# Reading a nanobody interface on ribonuclease HI

The target was ribonuclease HI from Leptospiraceae, an enzyme that cleaves the RNA strand of RNA–DNA hybrids. The site spanned strands bearing aromatic and acidic side chains and a neighboring helical stretch rich in lysine and arginine.

Target sequence: MRKFTIFCDGASKGNPGPSSIGVAIFEDEEEIHSISERIEDGTNNTAEWAALEAGLIWCLENKASEVKAFLDSELVVKQVKGEYKVKSPHLIEAKRRVISLSSKLDSFKIAHVMREKNKRADKLANLAFSPTTE

Starting nanobody: EVQLVESGGGLVQAGGSLRLSCAASGFTDNNYLVDWYRQAPGKQRVVVASINSTGTALYSNSVKGRFTISRDNAKNTVYLQMNSLKPEDTAVYYCAADKTRLEELTIDEYWGQGTQVTVSS

In silico complex, binder last:
Amino acid sequence: MRKFTIFCDGASKGNPGPSSIGVAIFEDEEEIHSISERIEDGTNNTAEWAALEAGLIWCLENKASEVKAFLDSELVVKQVKGEYKVKSPHLIEAKRRVISLSSKLDSFKIAHVMREKNKRADKLANLAFSPTTE
Amino acid sequence: EVQLVESGGGLVQAGGSLRLSCAASGFTDNNYLVDWYRQAPGKQRVVVASINSTGTALYSNSVKGRFTISRDNAKNTVYLQMNSLKPEDTAVYYCAADKTRLEELTIDEYWGQGTQVTVSS
């Protein structure tokens, strides 16, 4: 059974606007997988939730027993912990999915990190944002 | 002391190719990430390619299919093979390395000085 540390970041060019996610996935101090994807238009907040969900899905598909997740969104971290309410219907559904995924783990921890400590996830999200007409 | 040195830049005609190198020294192992960034005149610096310690590569859409990032851990060197170059690829190219220390939740970030790539039409 595997233990992962993940760093998650969502990005959006507007409120709402084009959006992307970045997830850096570590095992034993090594980044063994990364996610860099465009997602459905939304806000920074919806993208942050989507990044966390994508990371949890990958971890569970790869036999995770323990996950520690870091985000630079204090709001999302507190919402996952139940310290802040989620009022948007879209985000209520996202929270239900995240709670369902995390409940399948032996241990799930989530914490806020300062933006400068989440740079890798930010870079991954930005890679998915390419200025292109192709 | 960690140092990154880029090389391989220059002037090339559109449709041509260049291979950039990023020679790393001072790391105690291969457990670090390398990104290639570029900064076009008057623009912000943007990441175009990334490679992790196990060789998994990611690309921005603007270079996907034309650029290939690779690494040779025995030589501590990361390469950016740039094919089918366009004038809009003209920029200073930087390599950057990130080493994450999970126990401390810190990222040690290192930058090269950059190498100029100019693509003439």

Residues are numbered sequentially along each chain, without an antibody numbering scheme. All structures and outcomes here were computed, and none was verified by measurement. Each step made one or two swaps in the template, meaning the best binder up to that point.

## CDR3 and CDR2 along the strands

Step 1 combined D35S/L102W. The binder's Asp35, in CDR1, had formed salt bridges with target Arg120 and Lys123. Its Leu102, in CDR3, had rested against target Thr5, Phe7, Phe26 and Glu29, with a backbone hydrogen bond to the last. The variant was predicted to stick far worse than the template and could not be placed confidently. Lost charge pairing, an oversized ring or both may have been responsible.

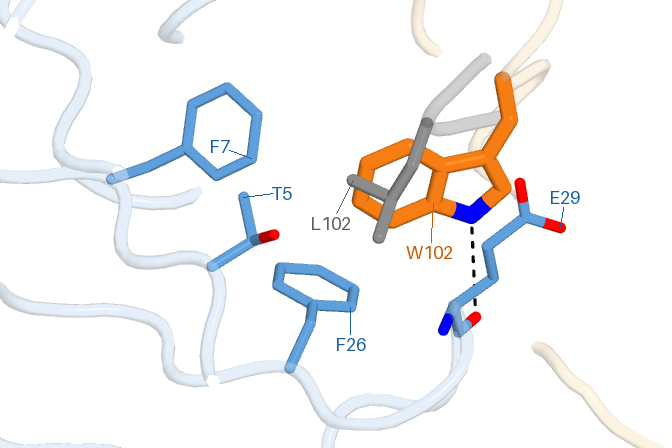
L102W beside target Thr5, Phe7, Phe26 and Glu29, with the old side chain gray, the new one orange and target residues blue. These views use one predicted model apiece and draw its polar contacts as dashes; some don't hold up in repeat predictions, and the text doesn't count them.

Step 2, L102A, shortened the same leucine, which had covered target Phe7 and Phe26. With alanine in place, predicted binding was weaker than for the template. No reliable pose emerged, but a methyl group probably buried too little of this nonpolar patch.

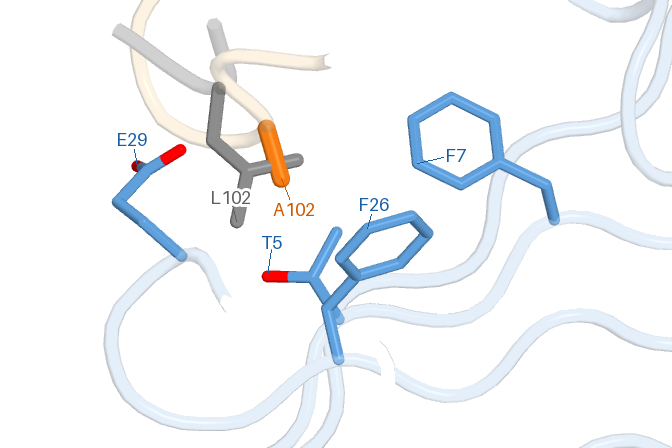
L102A with target Thr5, Phe7, Phe26 and Glu29.

Step 3 made N52S/T54H in CDR2, where Asn52 had hydrogen-bonded to the backbone of target Glu31 and Thr54 had grazed target Glu30. For this pair, modelled binding was lower, and the pose was uncertain. Serine may have been too short for the hydrogen bond, or histidine awkward to accommodate.

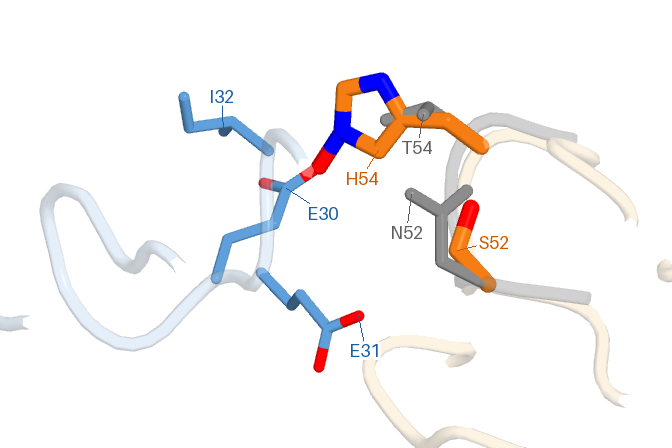
N52S/T54H with target Glu30, Glu31 and Ile32.

Step 4, L102R, put a positive charge where leucine had met the target's two phenylalanines and Glu29. The swap greatly weakened predicted affinity and left no dependable pose. Despite the nearby glutamate, a long, charged side chain probably suited the aromatic patch poorly.

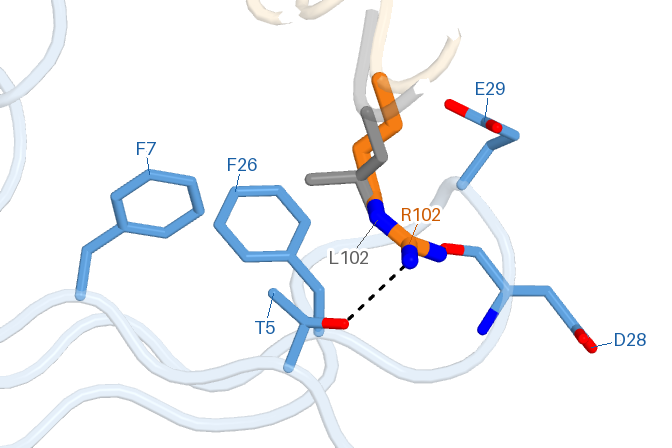
L102R with target Thr5, Phe7, Phe26, Asp28 and Glu29.

## Around the basic helix

Step 5 paired T54A/I107Y. The binder's Thr54 had only brushed target Glu30, while its Ile107 had skimmed target Glu116, Lys117, Lys119 and Arg120. Computed against the template, the outcome was strongly positive for binding, and both swaps were carried forward.

The binder's Ala54 remained peripheral, whereas Tyr107 lay against target Lys119 and hydrogen-bonded to Lys123. Elsewhere, binder Thr100 reached target Phe7 and binder Glu103 gained a backbone hydrogen bond to target Glu29, although binder Asn31 lost its packing against target Glu30. Tyrosine plausibly suited these lysines, offering a ring for their hydrocarbon stems and a hydroxyl for their charged tips, but this step did not separate the two swaps.

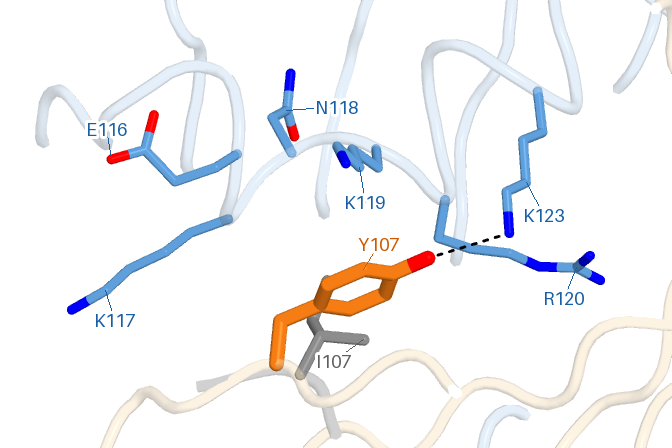
I107Y with target Glu116 through Arg120 and Lys123.

Step 6, S50F, replaced a CDR2 serine that had hydrogen-bonded to target Arg120. The change was predicted to destabilize binding. The new ring contacted target Ser34, Arg120 and Leu124, and binder Asp98 gained a salt bridge to that arginine. These additions apparently did not repay the cost of exchanging a small polar partner for a bulky nonpolar one.

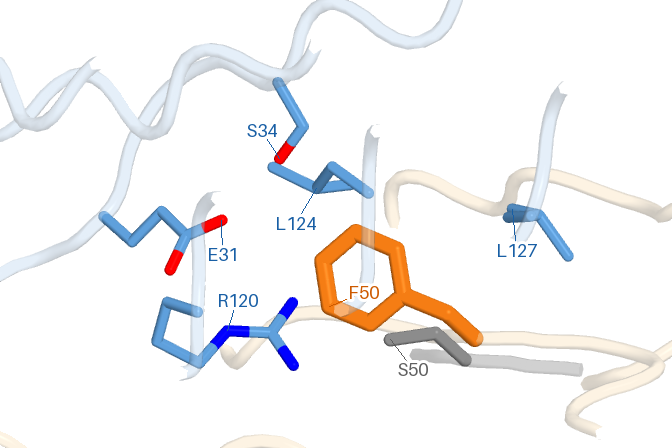
S50F with target Ser34, Arg120 and Leu124.

Step 7 made R101Y/Y107G in CDR3. Binder Arg101 had scarcely reached target Glu29, while binder Tyr107 had engaged target Lys119 and Lys123. The binder bearing both swaps was expected to stick far worse than the template, and its placement was unresolved. Glycine removed the ring and may have loosened the loop, though harm from the new tyrosine could not be excluded.

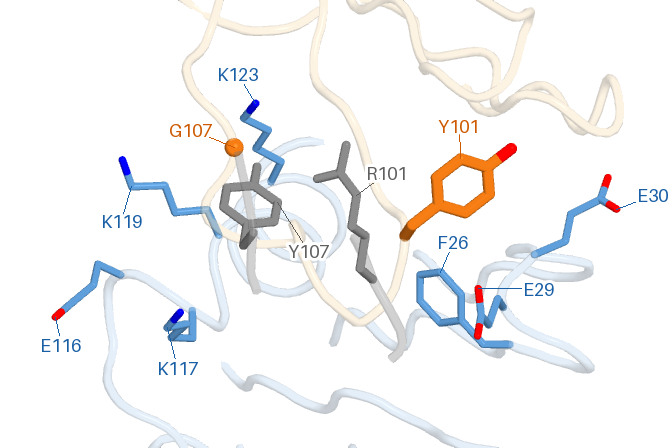
R101Y/Y107G with target Glu29, Lys119 and Lys123.

Step 8 introduced L33Y/T100N. Leu33, in CDR1, had leaned on target Arg120, and Thr100, in CDR3, on target Phe7 and Phe26. With both swaps in place, modelled binding was much weaker. The tyrosine touched target Phe26, Glu31 and Arg120 and hydrogen-bonded to Glu31, while the asparagine kept Phe26 but lost Phe7. Crowding by the ring or an amide against aromatic surface could each have contributed.

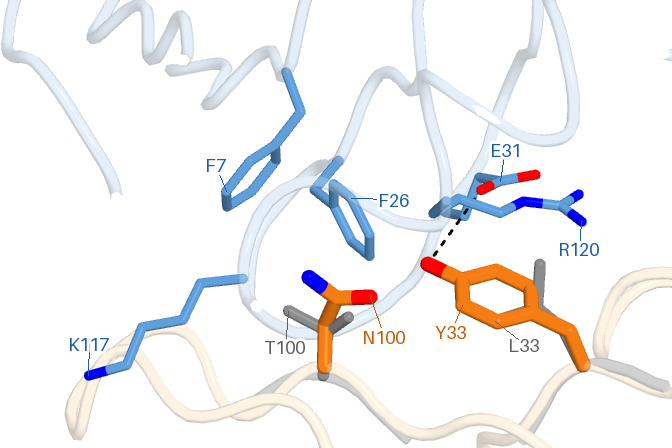
L33Y/T100N with target Phe7, Phe26, Glu31 and Arg120.

Step 9, S50D, returned to the serine hydrogen-bonded to target Arg120. For this swap, predicted binding was about steady, and the template was kept. Aspartate formed a salt bridge with the arginine, preserving a polar partnership that phenylalanine could not offer. The cost of stripping water from the carboxylate may have cancelled any gain.

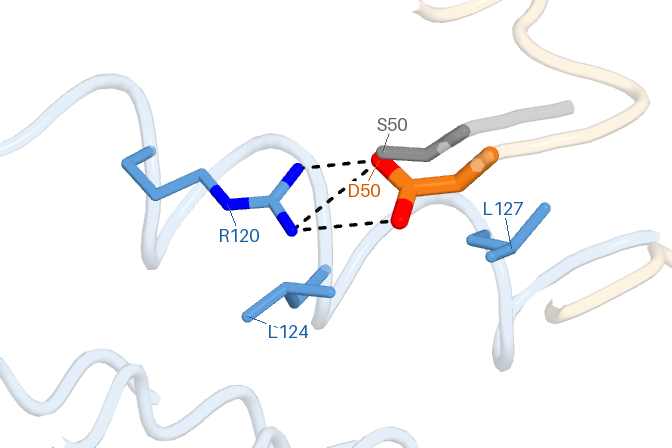
S50D with target Arg120, Leu124 and Leu127.

## CDR3 across both surfaces

Step 10, R101S, removed the binder arginine that had lightly touched target Glu29. This left expected affinity essentially as it was, and the swap was not retained. Serine made equally little contact, suggesting that the arginine's charge had added little.

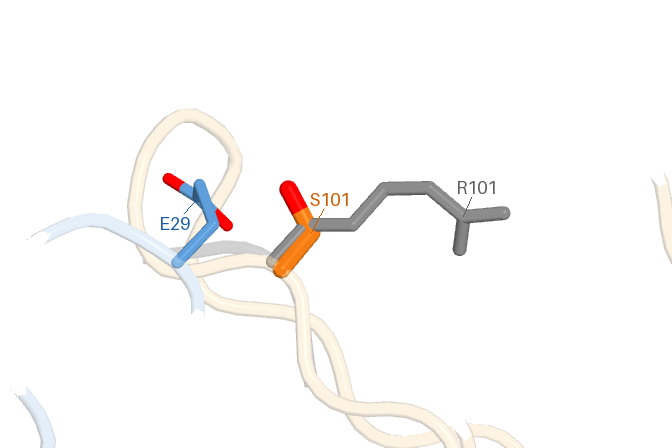
R101S with target Glu29.

Step 11, Y107D, placed an acid where tyrosine had met target Lys119 and Lys123. The computed outcome was strongly negative for binding, with no trustworthy pose. Together with the glycine variant, this suggested that the position depended on the ring's reach and packing, which an opposite charge alone could not replace.

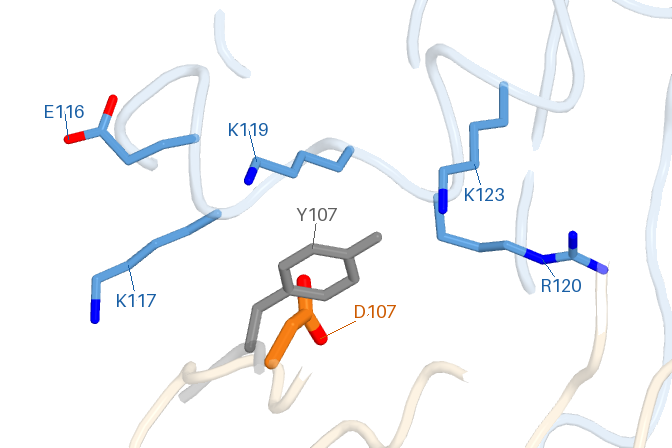
Y107D with target Lys117, Lys119, Arg120 and Lys123.

Step 12, L102V, trimmed the leucine lying against target Thr5, Phe7, Phe26 and Glu29. The predicted verdict was stabilizing for binding, and this variant became the template. Valine gave up Phe7 but kept the other contacts, including the backbone hydrogen bond. Binder Leu58 also reached target Leu127, while binder Ser53 lost its hydrogen bond to target Glu30. The contacts did not readily explain the gain; perhaps valine's branching steadied the loop while retaining more nonpolar surface than alanine.

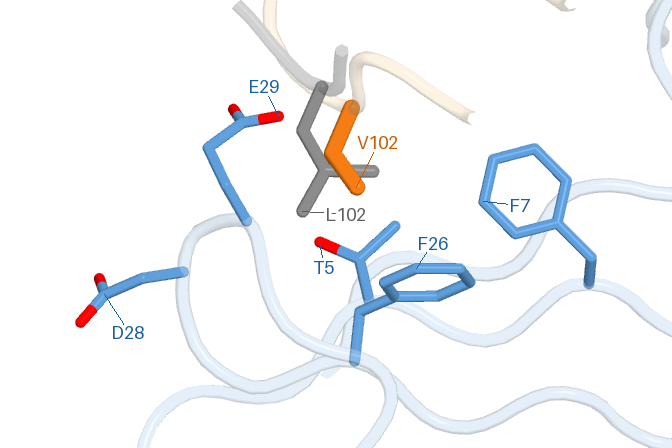
L102V with target Thr5, Phe7, Phe26 and Glu29.

## The interface rim and the surroundings of target Arg120

Step 13 combined L58N/E103A. Leu58, in CDR2, had contacted target Leu127, while Glu103, in CDR3, had made a backbone hydrogen bond to target Glu29 despite their like charges. The variant was predicted to stick about as well as the template and was set aside. The asparagine hydrogen-bonded to target Ser34 and touched Ser36 and Leu124, and the alanine kept the backbone bond without the repulsion. Either both effects were small or they offset each other.

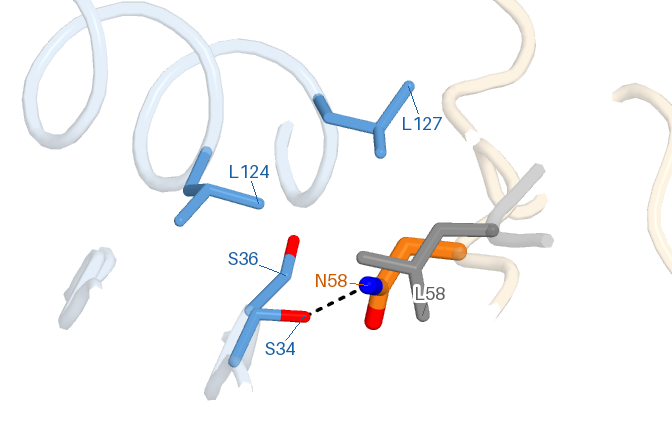
L58N with target Ser34, Ser36, Leu124 and Leu127.

Step 14, A54N, enlarged the binder alanine at the fringe of target Glu30. With asparagine in place, modelled binding was about the same, so alanine stayed. Contact remained marginal, consistent with a position that contributed little directly.

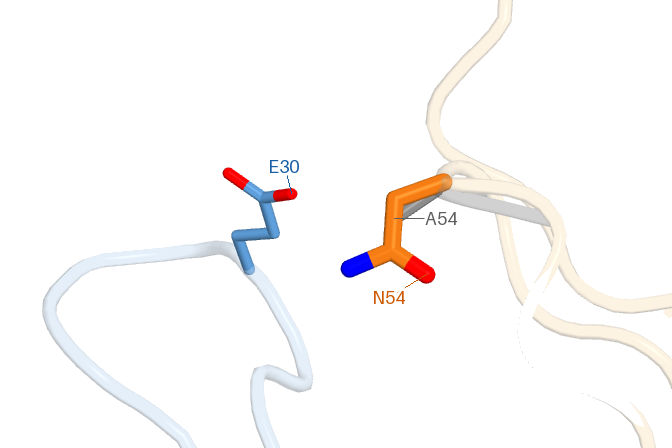
A54N with target Glu30.

Step 15 made L33Y alone, replacing the leucine against target Arg120. For this swap, predicted binding was far lower. Tyrosine again contacted target Phe26, Glu31 and Arg120 and hydrogen-bonded to Glu31, but binder Glu109 lost its salt bridge to target Lys119. The ring probably crowded the junction of strands and helix, which could also have accounted for much of the loss in step 8.

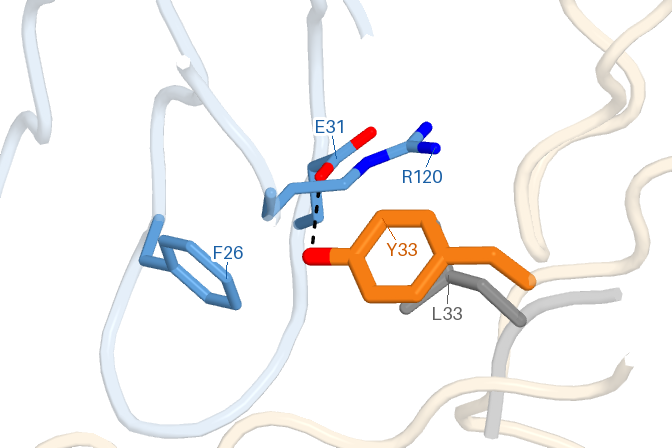
L33Y with target Phe26, Glu31 and Arg120.

Step 16, L105V, shortened a CDR3 leucine that had nestled against target Phe7, Phe70 and Val113, with a backbone hydrogen bond to Lys117. Predicted affinity was left roughly as it was, and the template kept leucine. Of those partners, valine retained only Phe70, so the contacts did not explain this tolerance.

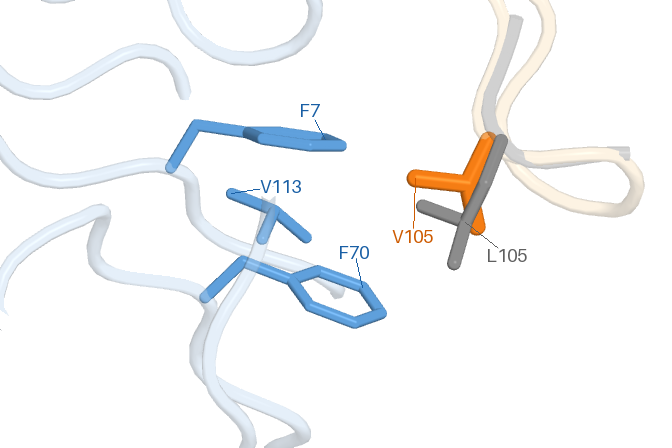
L105V with target Phe7, Phe70 and Val113.

Step 17, L33A, cut the leucine beside target Arg120 down to a methyl group. Computed against the template, the outcome was positive for binding, and the swap was kept. Alanine still touched the arginine. Binder Asn31 traded its hydrogen bond to the backbone of target Glu29 for packing against Glu29 and Glu30. Binder Asn52 settled against target Glu31, while binder Leu58 left target Leu127. Less bulk may have let the neighboring loops sit closer, in keeping with the opposite result for tyrosine.

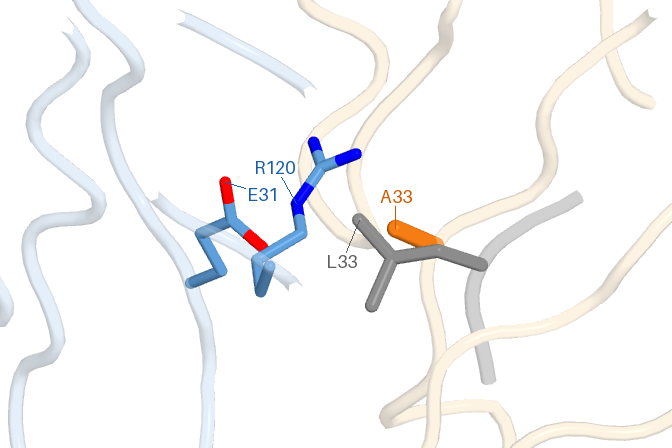
L33A with target Glu31 and Arg120.

## The whole interface

The best design carried L33A/T54A/L102V/I107Y. It was predicted to bind far better than the starting nanobody, with a confidently modelled interface.

Final sequence: EVQLVESGGGLVQAGGSLRLSCAASGFTDNNYAVDWYRQAPGKQRVVVASINSAGTALYSNSVKGRFTISRDNAKNTVYLQMNSLKPEDTAVYYCAADKTRVEELTYDEYWGQGTQVTVSS

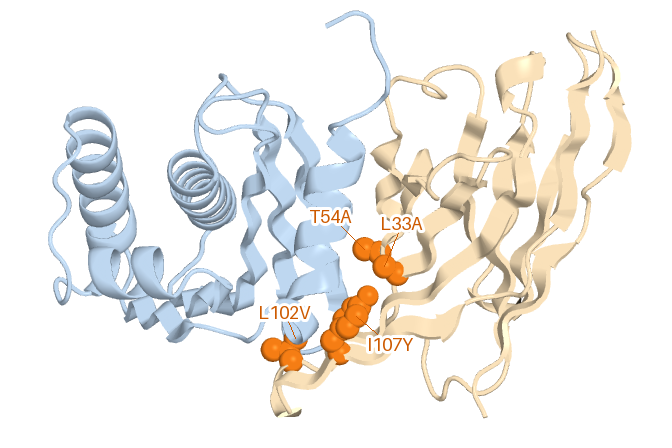
The final complex, with the target pale blue, the binder pale orange and side chains differing from the start as orange spheres.

Against the target's helix, the predictions favored tyrosine at binder position 107, which finally lay along target Lys117, Lys119 and Arg120. They also favored a small side chain at 33 and a compact polar one, serine or aspartate, at 50. The binder's Asp35, Asp98 and Glu109 supplied salt bridges to this basic surface, though none was tested alone.

Against the strands, the predictions favored a medium-sized nonpolar residue at binder position 102, valine above leucine. The binder's Thr100 and Asn52 also contacted the strands but were changed only in pairs. Binder positions 54, 101 and 105 tolerated the single swaps tried, as 58 and 103 did jointly. The choices predicted to be worth avoiding were aromatic rings at 33 or 50, alanine or arginine at 102, and loss of the ring at 107, even in exchange for a complementary charge.